User: The target is a lasso peptide biosynthesis PqqD family chaperone from Streptomyces: MSLRMRGDVALCETEDALVLLDERTGRYFQVNRTGALILKELMAGSSVERVAANLARTYPVTLEEASHDVKRLLDQLTEEALVVS

The starting antibody Fv is: VH: EVQLLESGGGLVQPGGSLRLSCAASGFLIDDSGMSWVRQAPGKGLEWVSSIGEFLSIPYYADSVKGRFTISRDNSKNTLYLQMNSLRAEDTAVYYCARTRYSIPPSPSYTWVWGQGTTVTVSS VL: QAVLTQPASLSASPGASASLTCTLRSGISVGSKYFYWYQQKPGSPPQYLLRYRSDSDKQQGSGVPSRFSGSKDASANAGILLISGLQSEDEADYYCMIERNKELVFGGGTKLTVL

Predicted starting complex, target first:
């Protein structure tokens, strides 16, 4: 089940950053490096569990720490109404 | 070594303004959830504000909403707290803290506290 | 009503154990929450001790002795900080904290005296 952004949320990717523009409200969100990595994998169709497992293999973090990071990003996207449920 | 150093405290009259700074070293501030926590003389710890690590969403305690603004300048690796319409009850030591980090971590998934800067609001 | 309640003071003897409670307000469950614990000595900033959600999801702070540990008491709706083998240097104020509704909530703190 893929993460889907709301259709009026524009994504602007640069070499150094990912920026989300909520066209409905005019708000910008600069996504940090970890957030961009997680978001890209989720939008590509990876599950929360798979993204967390990939992070734990790649970085010196536990699976539980990685899982909480992924869930925190999803919670923030949901709270700001940037994704479709 | 991870360190946080607050500055900008001082004596101010009620209704005045101050801007607190927190210079971070040993990690990148935009990879981290950051908070301001204050402690009035002889009292306990009170959360003031946080800024999130992923989307930089700010959150505020009810007692400071509309008066205080948290922000960070990633190019200077510095967290700020703009305090307006100050009241006597804002008198406290203000601590900067790293409350969460993004992957990759530095040097662990732990809270880090600054040394504090004192704000006194008195006429 | 305070969200977290800690006893104002607690005394214990050197070598004994101290159990510091951090009780959630009625209507808020200890459930799957992380309890964070901090130590503060006079004139110093707080120091992170540990966090506890479950035995499989906990973290000791860097350099914090293993005689500090966390747990939960579901029947009391509380987080617990256990300090075993008490030493005179453990005399300090201890704060608990949880995240609730995107806010950080601290308890009022417990002054631990080692007699």
């Amino acid at each position: 089940m893929s993460l889907r952004m709301r259709g009026d949320v524009a994504l602007c990717e640069t070499e150094d950053a990912l920026v989300l523009l909520d066209e409905r409200t005019g708000r910008y969100f600069q996504v940090n490096r970890t957030g961009a990595l997680i978001l890209k994998e989720l939008m590509a169709g990876s599950s929360v569990e798979r993204v967390a497992a990939n992070l734990a293999r790649t970085y010196p973090v536990t699976l539980e720490e990685a899982s909480h990071d992924v869930k925190r990003l999803l919670d923030q996207l949901t709270e700001e109404a940037l994704v479709v449920s | 070594e991870v360190q946080l150093l607050e500055s900008g405290g001082g004596l101010v009259q009620p209704g005045g303004s101050l801007r607190l700074s927190c210079a971070a070293s040993g990690f990148l501030i935009d990879d981290s959830g950051m908070s301001w926590v204050r402690q009035a003389p002889g009292k306990g710890l009170e959360w003031v504000s946080s800024i999130g690590e992923f989307l930089s969403i700010p959150y505020y305690a009810d007692s400071v909403k509309g008066r205080f603004t948290i922000s960070r300048d990633n190019s200077k690796n510095t967290l700020y707290l703009q305090m307006n319409s100050l009241r006597a009850e804002d008198t406290a030591v203000y601590y900067c803290a790293r409350t969460r980090y993004s992957i990759p971590p530095s040097p662990s998934y732990t809270w880090v506290w600054g040394q504090g800067t004192t704000v006194t609001v008195s006429s | 009503q305070a969200v977290l309640t800690q006893p104002a003071s607690l005394s214990a003897s050197p070598g004994a154990s101290a159990s510091l409670t951090c009780t959630l307000r009625s209507g808020i469950s200890v459930g799957s929450k992380y309890f964070y614990w901090y130590q503060q000595k006079p004139g110093s900033p707080p120091q992170y001790l540990l966090r506890y959600r479950s035995d499989s999801d906990k973290q000791q702070g860097s350099g914090v002795p293993s005689r500090f540990s966390g747990s939960k008491d579901a029947s009391a709706n509380a987080g617990i900080l256990l300090i075993s083998g008490l030493q005179s240097e453990d005399e300090a104020d201890y704060y608990c904290m949880i995240e609730r509704n995107k806010e950080l909530v601290f308890g009022g703190g417990t002054k631990l005296t080692v007699l």

Advisor: Every structure and outcome here comes from comparing computed models, not from measurement.

User: Numbering runs sequentially along each chain, with H: for heavy, L: for light and no prefix for the target. H:E53 has a backbone hydrogen bond with N32 and a salt bridge with R72, and lies near D69. Does H:E53->D leave predicted binding better or worse?

Advisor: Far better, by prediction, so the edit is carried forward. In this CDR-H2 position, aspartate keeps the bonds to N32 and R72. Being shorter, it probably serves the arginine while avoiding repulsion from D69.

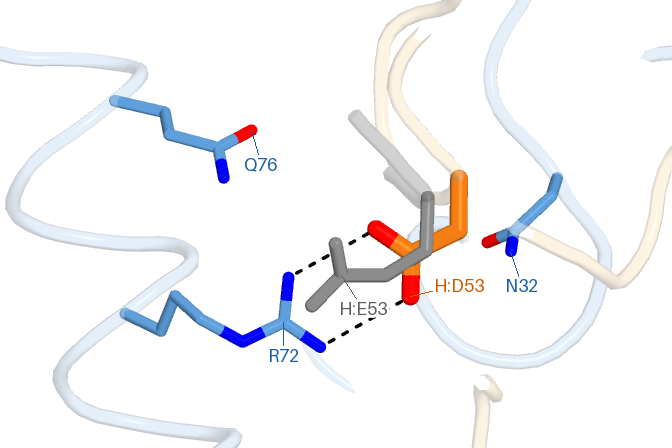
H:E53->D near N32, R72 and Q76, with the old side chain gray, the new one orange and target residues blue. In every panel, a dashed line is a polar contact in that particular model; the description keeps to bonds found in a majority of the models.

User: H:L55 rests against F29, V31, L73, Q76 and L77. Would H:L55->M be expected to mature affinity?

Advisor: No, predicted affinity stays flat, and leucine remains. Methionine keeps F29, Q76 and L77 but gives up V31 and L73. This largely hydrophobic patch seems to accept either nonpolar side chain.

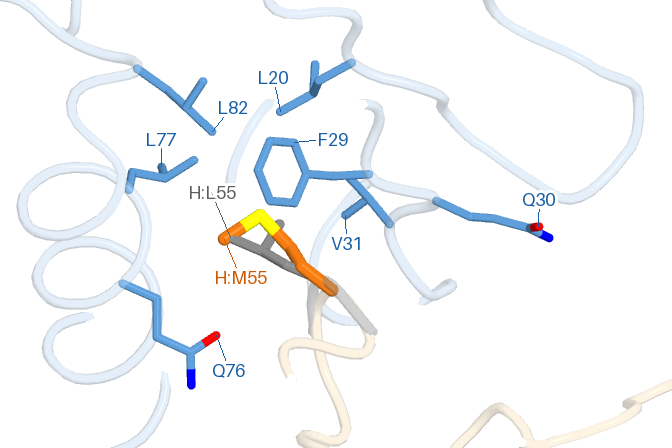
H:L55->M among target residues including F29, V31, Q76 and L77.

User: H:F54 bonds backbone to backbone with N32 and touches T34, G35, I38, D69, R72 and L73. I only have budget for predicted gains. Does H:F54->V qualify?

Advisor: It doesn't; modelled binding drops sharply. The complex is too uncertain for its contacts to be read. Valine may be too short to fill the space the ring occupies.

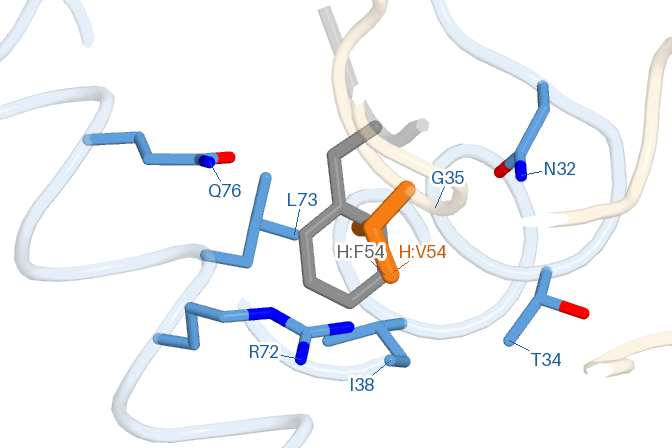
H:F54->V with target residues N32, T34, G35, I38, R72 and L73.

User: Report the expected outcome of H:F54->N, which replaces the same ring between T34 and L73.

Advisor: Likely much impaired relative to the best design so far. Asparagine keeps the backbone bond, adds a hydrogen bond to N32 and lies against N32 and G35, but no longer reaches I38, R72 or L73. A small polar group is probably a poor substitute for hydrophobic packing here.

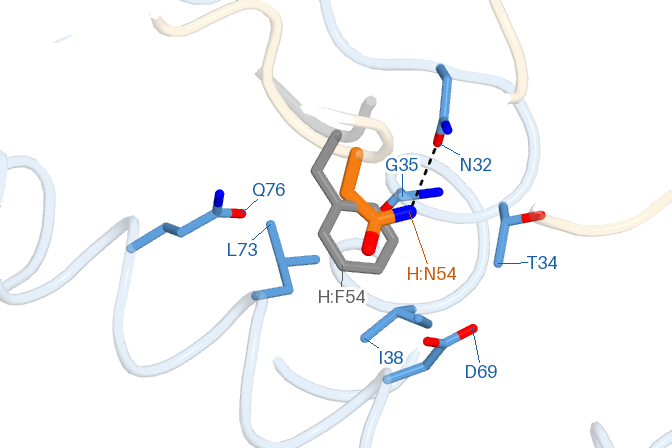
H:F54->N with target residues N32, T34, G35, I38 and L73.

User: H:D31 grazes N32 and R33, H:P107 brushes P60, and L:R53 forms a salt bridge with E64. Does modelled binding get worse or better with H:D31->Y/H:P107->W/L:R53->Y?

Advisor: Worse, the models suggest. H:Y31 lies against N32 and R33, and L:Y53 against E64 and H68. H:W107 covers T34, Y59, P60 and V61 and hydrogen bonds to D69. Losing the E64 salt bridge, along with CDR-H2 packing on F29, may outweigh these additions, but no single edit can be blamed.

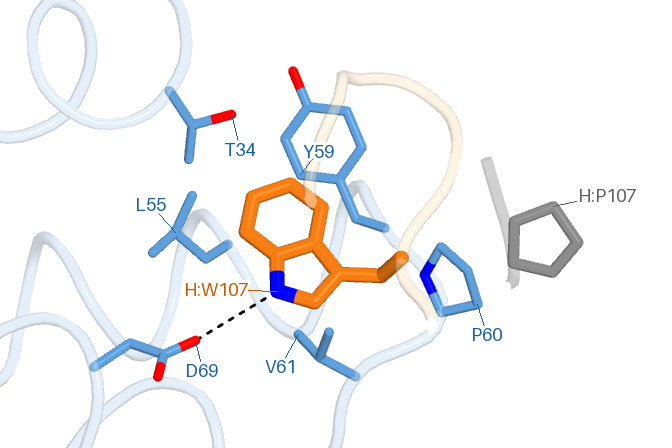
H:P107->W with target residues T34, Y59, P60, V61 and D69.

User: H:P105, in CDR-H3, leans on Y59. Is H:P105->E a predicted upgrade or downgrade?

Advisor: Neither; it is computed as a sideways move, so proline stays. Glutamate finds no lasting partner, and the salt bridge from L:R51 to E65 disappears. The proline's contact with Y59 appears dispensable.

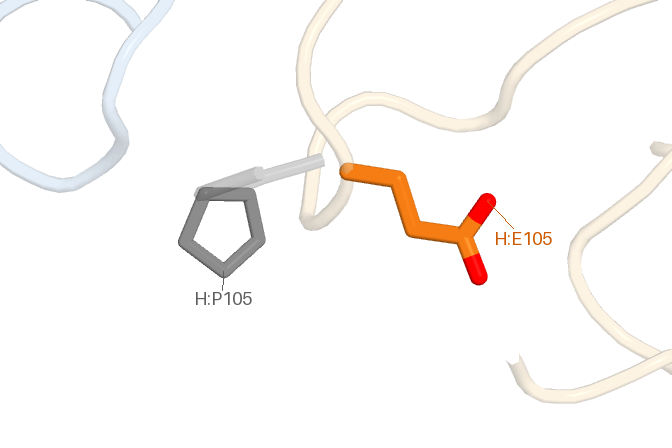
H:P105->E, with the old binder laid onto the new pose and no target residue close enough to draw.

User: Tell me whether H:F54->L, replacing the ring that touches T34, G35, I38, D69, R72 and L73, leaves predicted binding better or worse.

Advisor: Better in the models, and it joins H:D53 in the best design so far. Leucine retains the N32 backbone bond and packs against T34, R72 and L73. It touches less of the target, so the advantage may lie in a more comfortable hydrophobic fit.

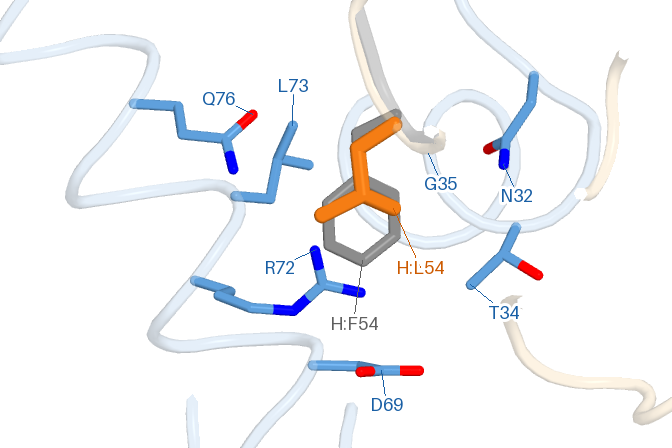
H:F54->L with target residues N32, T34, R72 and L73.

User: H:L54 now sits against T34, R72 and L73. Would H:L54->A count as affinity maturation in the models?

Advisor: No, it severely erodes predicted affinity. Alanine preserves the backbone bond with N32 but loses the side-chain packing. That bond alone is apparently not enough, and a methyl group probably leaves the site underfilled.

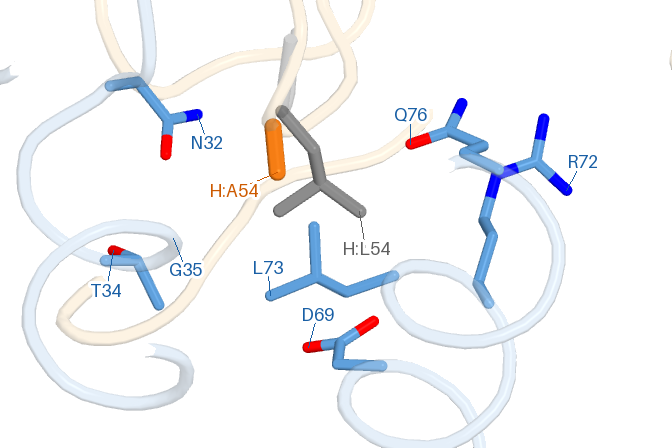
H:L54->A with target residues N32, T34, R72 and L73.

User: H:D53 has its backbone bond with N32 and its salt bridge with R72. Does H:D53->S earn a place in my budget?

Advisor: It doesn't; expected binding falls steeply. Serine keeps the N32 bond but cannot form the salt bridge, and neighboring H:L54 also loses contact with R72. This suggests that the position needs a negative charge as well as a short side chain.

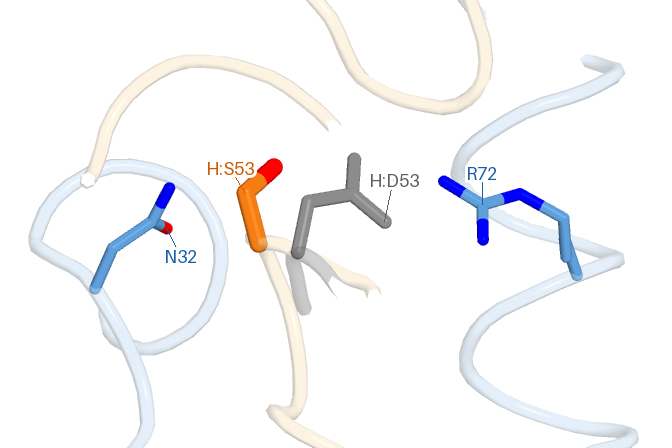
H:D53->S with target residues N32 and R72.

User: H:R100 lies against R72, bringing positive charges together. What is the expected outcome of H:R100->K?

Advisor: Likely comparable to the best design so far, which keeps arginine. Lysine makes no consistent contact with the target. Relief from repulsion may offset the lost packing, or both may matter little.

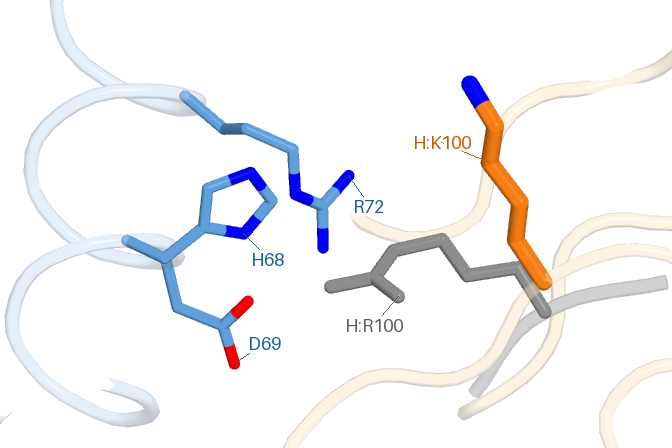
H:R100->K with target residues H68, D69 and R72.

User: H:Y109 has no regular contact with the target. Does predicted binding get worse or better with H:Y109->N?

Advisor: Most likely neither, and tyrosine stays. Asparagine does not engage the target either, which is probably why such a change in size makes little difference in this part of CDR-H3.

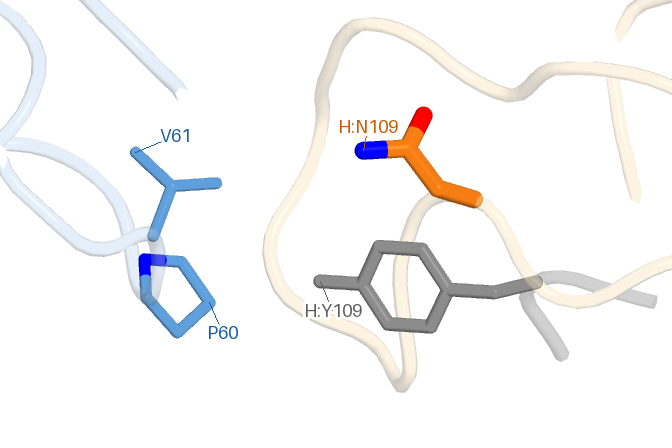
H:Y109->N with target residues P60 and V61.

User: Back at H:L54, with its N32 bond and its packing on T34, R72 and L73, is H:L54->P an upgrade or a downgrade?

Advisor: A large predicted downgrade. Proline keeps the N32 bond and touches G35, R72 and L73, but its neighbors suffer. H:D53 loses its N32 bond and R72 salt bridge, and H:L55 leaves L77. The rigid ring probably reshapes CDR-H2, and new backbone bonds to Q30, R72 and Q76 do not seem to compensate.

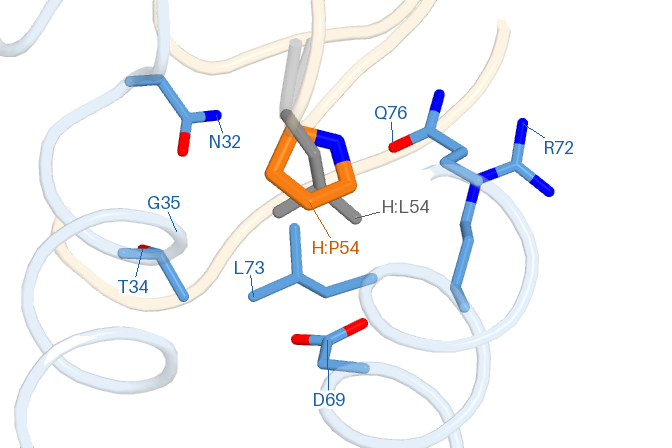
H:L54->P with target residues N32, G35, R72, L73 and Q76.

User: H:T99 and H:Y101 have no stable target partners, while H:S102 hydrogen bonds to N32 and touches T34. Does H:T99->K/H:Y101->E/H:S102->D leave modelled binding better or worse?

Advisor: Better, by prediction, and all three edits are carried forward. H:K99 still has no partner, H:E101 lies against R72, and H:D102 makes a backbone hydrogen bond with H68. CDR-H3 appears to shift, with H:I103 leaving T34 and V61 for H68 and H:R100 coming off R72. Meanwhile H:D30 engages N32. Added negative charge near R72 may help, but this trial cannot separate the edits.

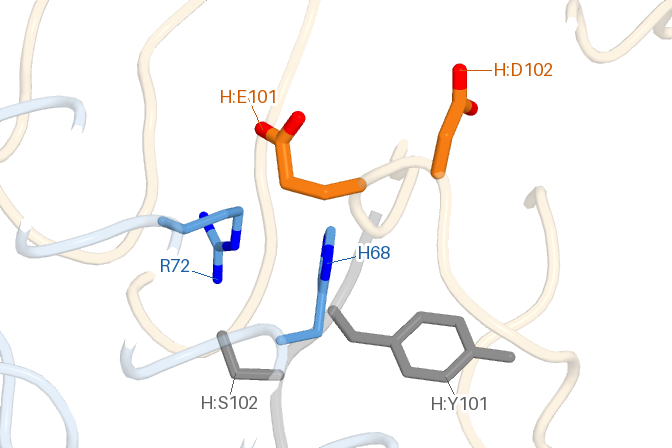
H:Y101->E/H:S102->D near target residues H68 and R72, with the old binder laid onto the new pose.

User: H:D30, in CDR-H1, touches N32 and shares a backbone hydrogen bond with it. Is H:D30->P predicted to mature affinity?

Advisor: No, computed affinity erodes badly. Proline has no persistent contact with the target. It restricts the backbone and lacks an amide hydrogen, so it may prevent the loop from taking the shape that meets N32.

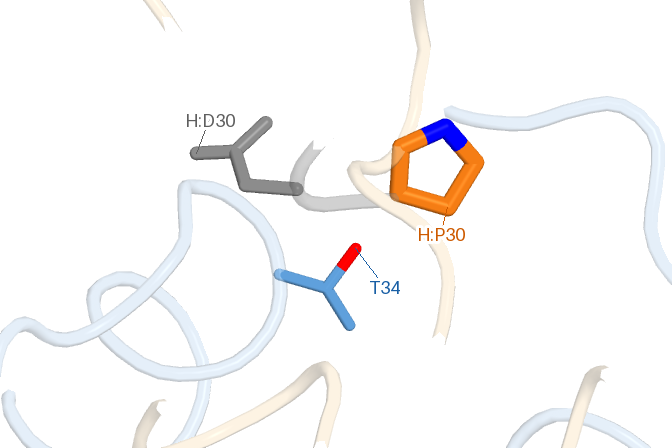
H:D30->P near target residue T34, with the old binder laid onto the new pose.

User: H:I57 touches F29, Q76 and E80, H:R100 now forms a salt bridge with D69, and H:I103 rests on H68. Does H:I57->E/H:R100->Y/H:I103->L qualify for my budget?

Advisor: It doesn't; predicted binding goes far down, and no reliable arrangement of the complex emerges. Placing glutamate beside F29 and acidic E80 could be costly, as could removing the D69 salt bridge. With the edits made together, both explanations remain guesses.

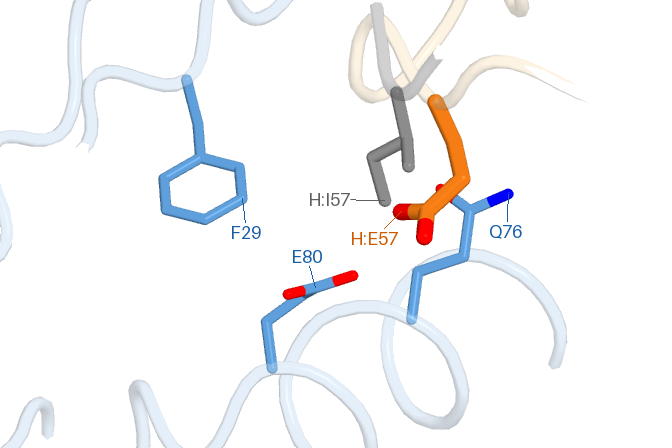
H:I57->E with target residues F29, Q76 and E80.

User: Report the expected outcome of H:L54->Y, where leucine still meets N32, T34, R72 and L73.

Advisor: Likely much impaired relative to the best design so far. Tyrosine keeps those contacts and adds G35 and Q76, but H:L55 loses V31 and L73, and H:I57 loses Q76. The bulky, hydroxyl-bearing ring may push its neighbors off their patch.

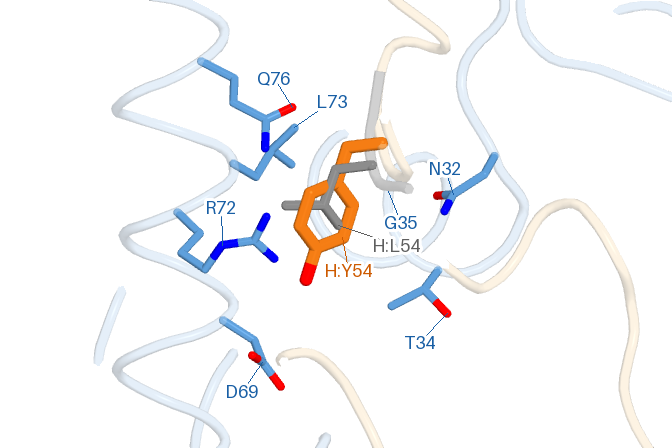
H:L54->Y with target residues T34, G35, R72, L73 and Q76.

User: H:D53 still bonds with N32 and R72. With the altered CDR-H3, does the reversal H:D53->E make modelled binding worse or better?

Advisor: Worse, most likely. Glutamate keeps the R72 salt bridge but loses the backbone bond with N32. The charge is unchanged, so its extra length probably fits less well, in agreement with the first trial.

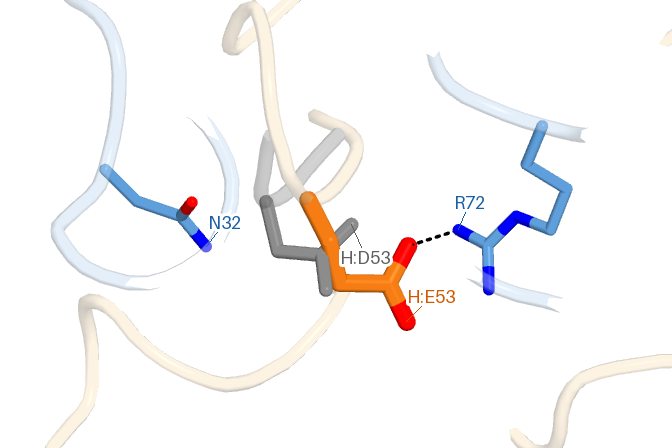
H:D53->E with target residues N32 and R72.

User: H:I103 rests on H68. Is H:I103->L alone an upgrade or a downgrade?

Advisor: Neither; the prediction is a sideways move, and isoleucine stays. Leucine also lies against H68, so either shape seems to serve. The large drop with H:I57->E/H:R100->Y/H:I103->L therefore probably involves one or both of the other edits.

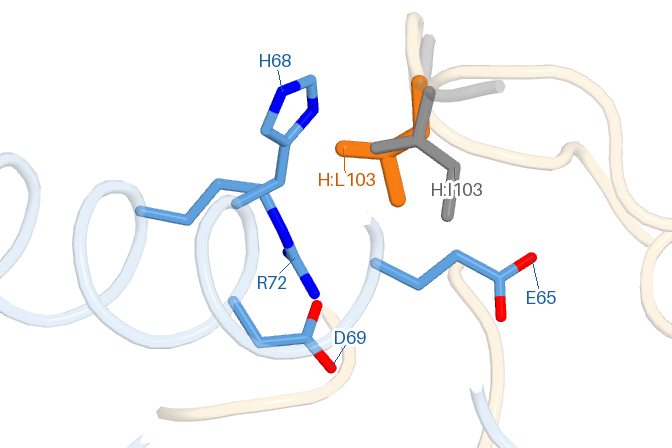
H:I103->L with target residues E65, H68, D69 and R72.

User: Which design comes out best overall?

Advisor: The one carrying H:E53->D/H:F54->L/H:T99->K/H:Y101->E/H:S102->D, which has a confidently modelled interface and is predicted to bind far better than the start: VH: EVQLLESGGGLVQPGGSLRLSCAASGFLIDDSGMSWVRQAPGKGLEWVSSIGDLLSIPYYADSVKGRFTISRDNSKNTLYLQMNSLRAEDTAVYYCARKREDIPPSPSYTWVWGQGTTVTVSS VL: QAVLTQPASLSASPGASASLTCTLRSGISVGSKYFYWYQQKPGSPPQYLLRYRSDSDKQQGSGVPSRFSGSKDASANAGILLISGLQSEDEADYYCMIERNKELVFGGGTKLTVL

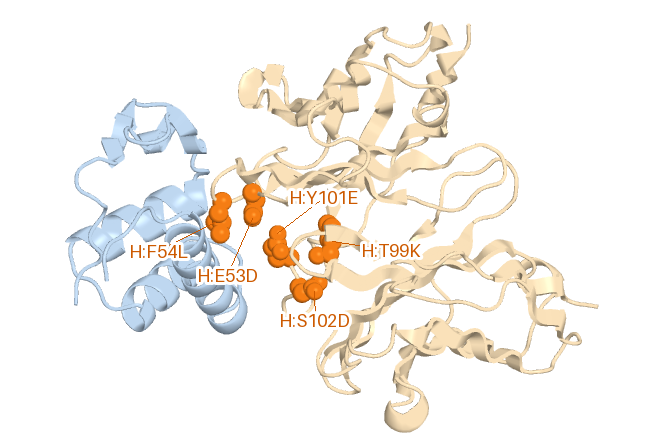
The whole final complex, with the target pale blue, the binder pale orange and side chains that differ from the start as orange spheres.

User: What does this target want from a binder?

Advisor: The predictions favor a closely fitted CDR-H2 spanning the target's N32 loop and the helix bearing R72 and L73. At H:53 they prefer aspartate, a short acid that pairs with R72 while keeping the N32 bond. At H:54 they prefer leucine, a medium-sized hydrophobic residue, with phenylalanine behind it. Nonpolar H:L55 and H:I57 cover the surface around F29 and Q76, and methionine is tolerated at H:55.

Around that core, the favored design has H:D30 against N32, H:R100 paired with D69 and L:K102 paired with E79. H:K99, H:E101 and H:D102 are supported only as a set, with CDR-H3 lying along H68 and R72, where H:103 accepts isoleucine or leucine.

The models argue against proline at H:30 or H:54, a longer or uncharged residue at H:53, and small, polar or oversized side chains at H:54. They also disfavor added bulk that gains contacts of its own while disturbing the packing of CDR-H2.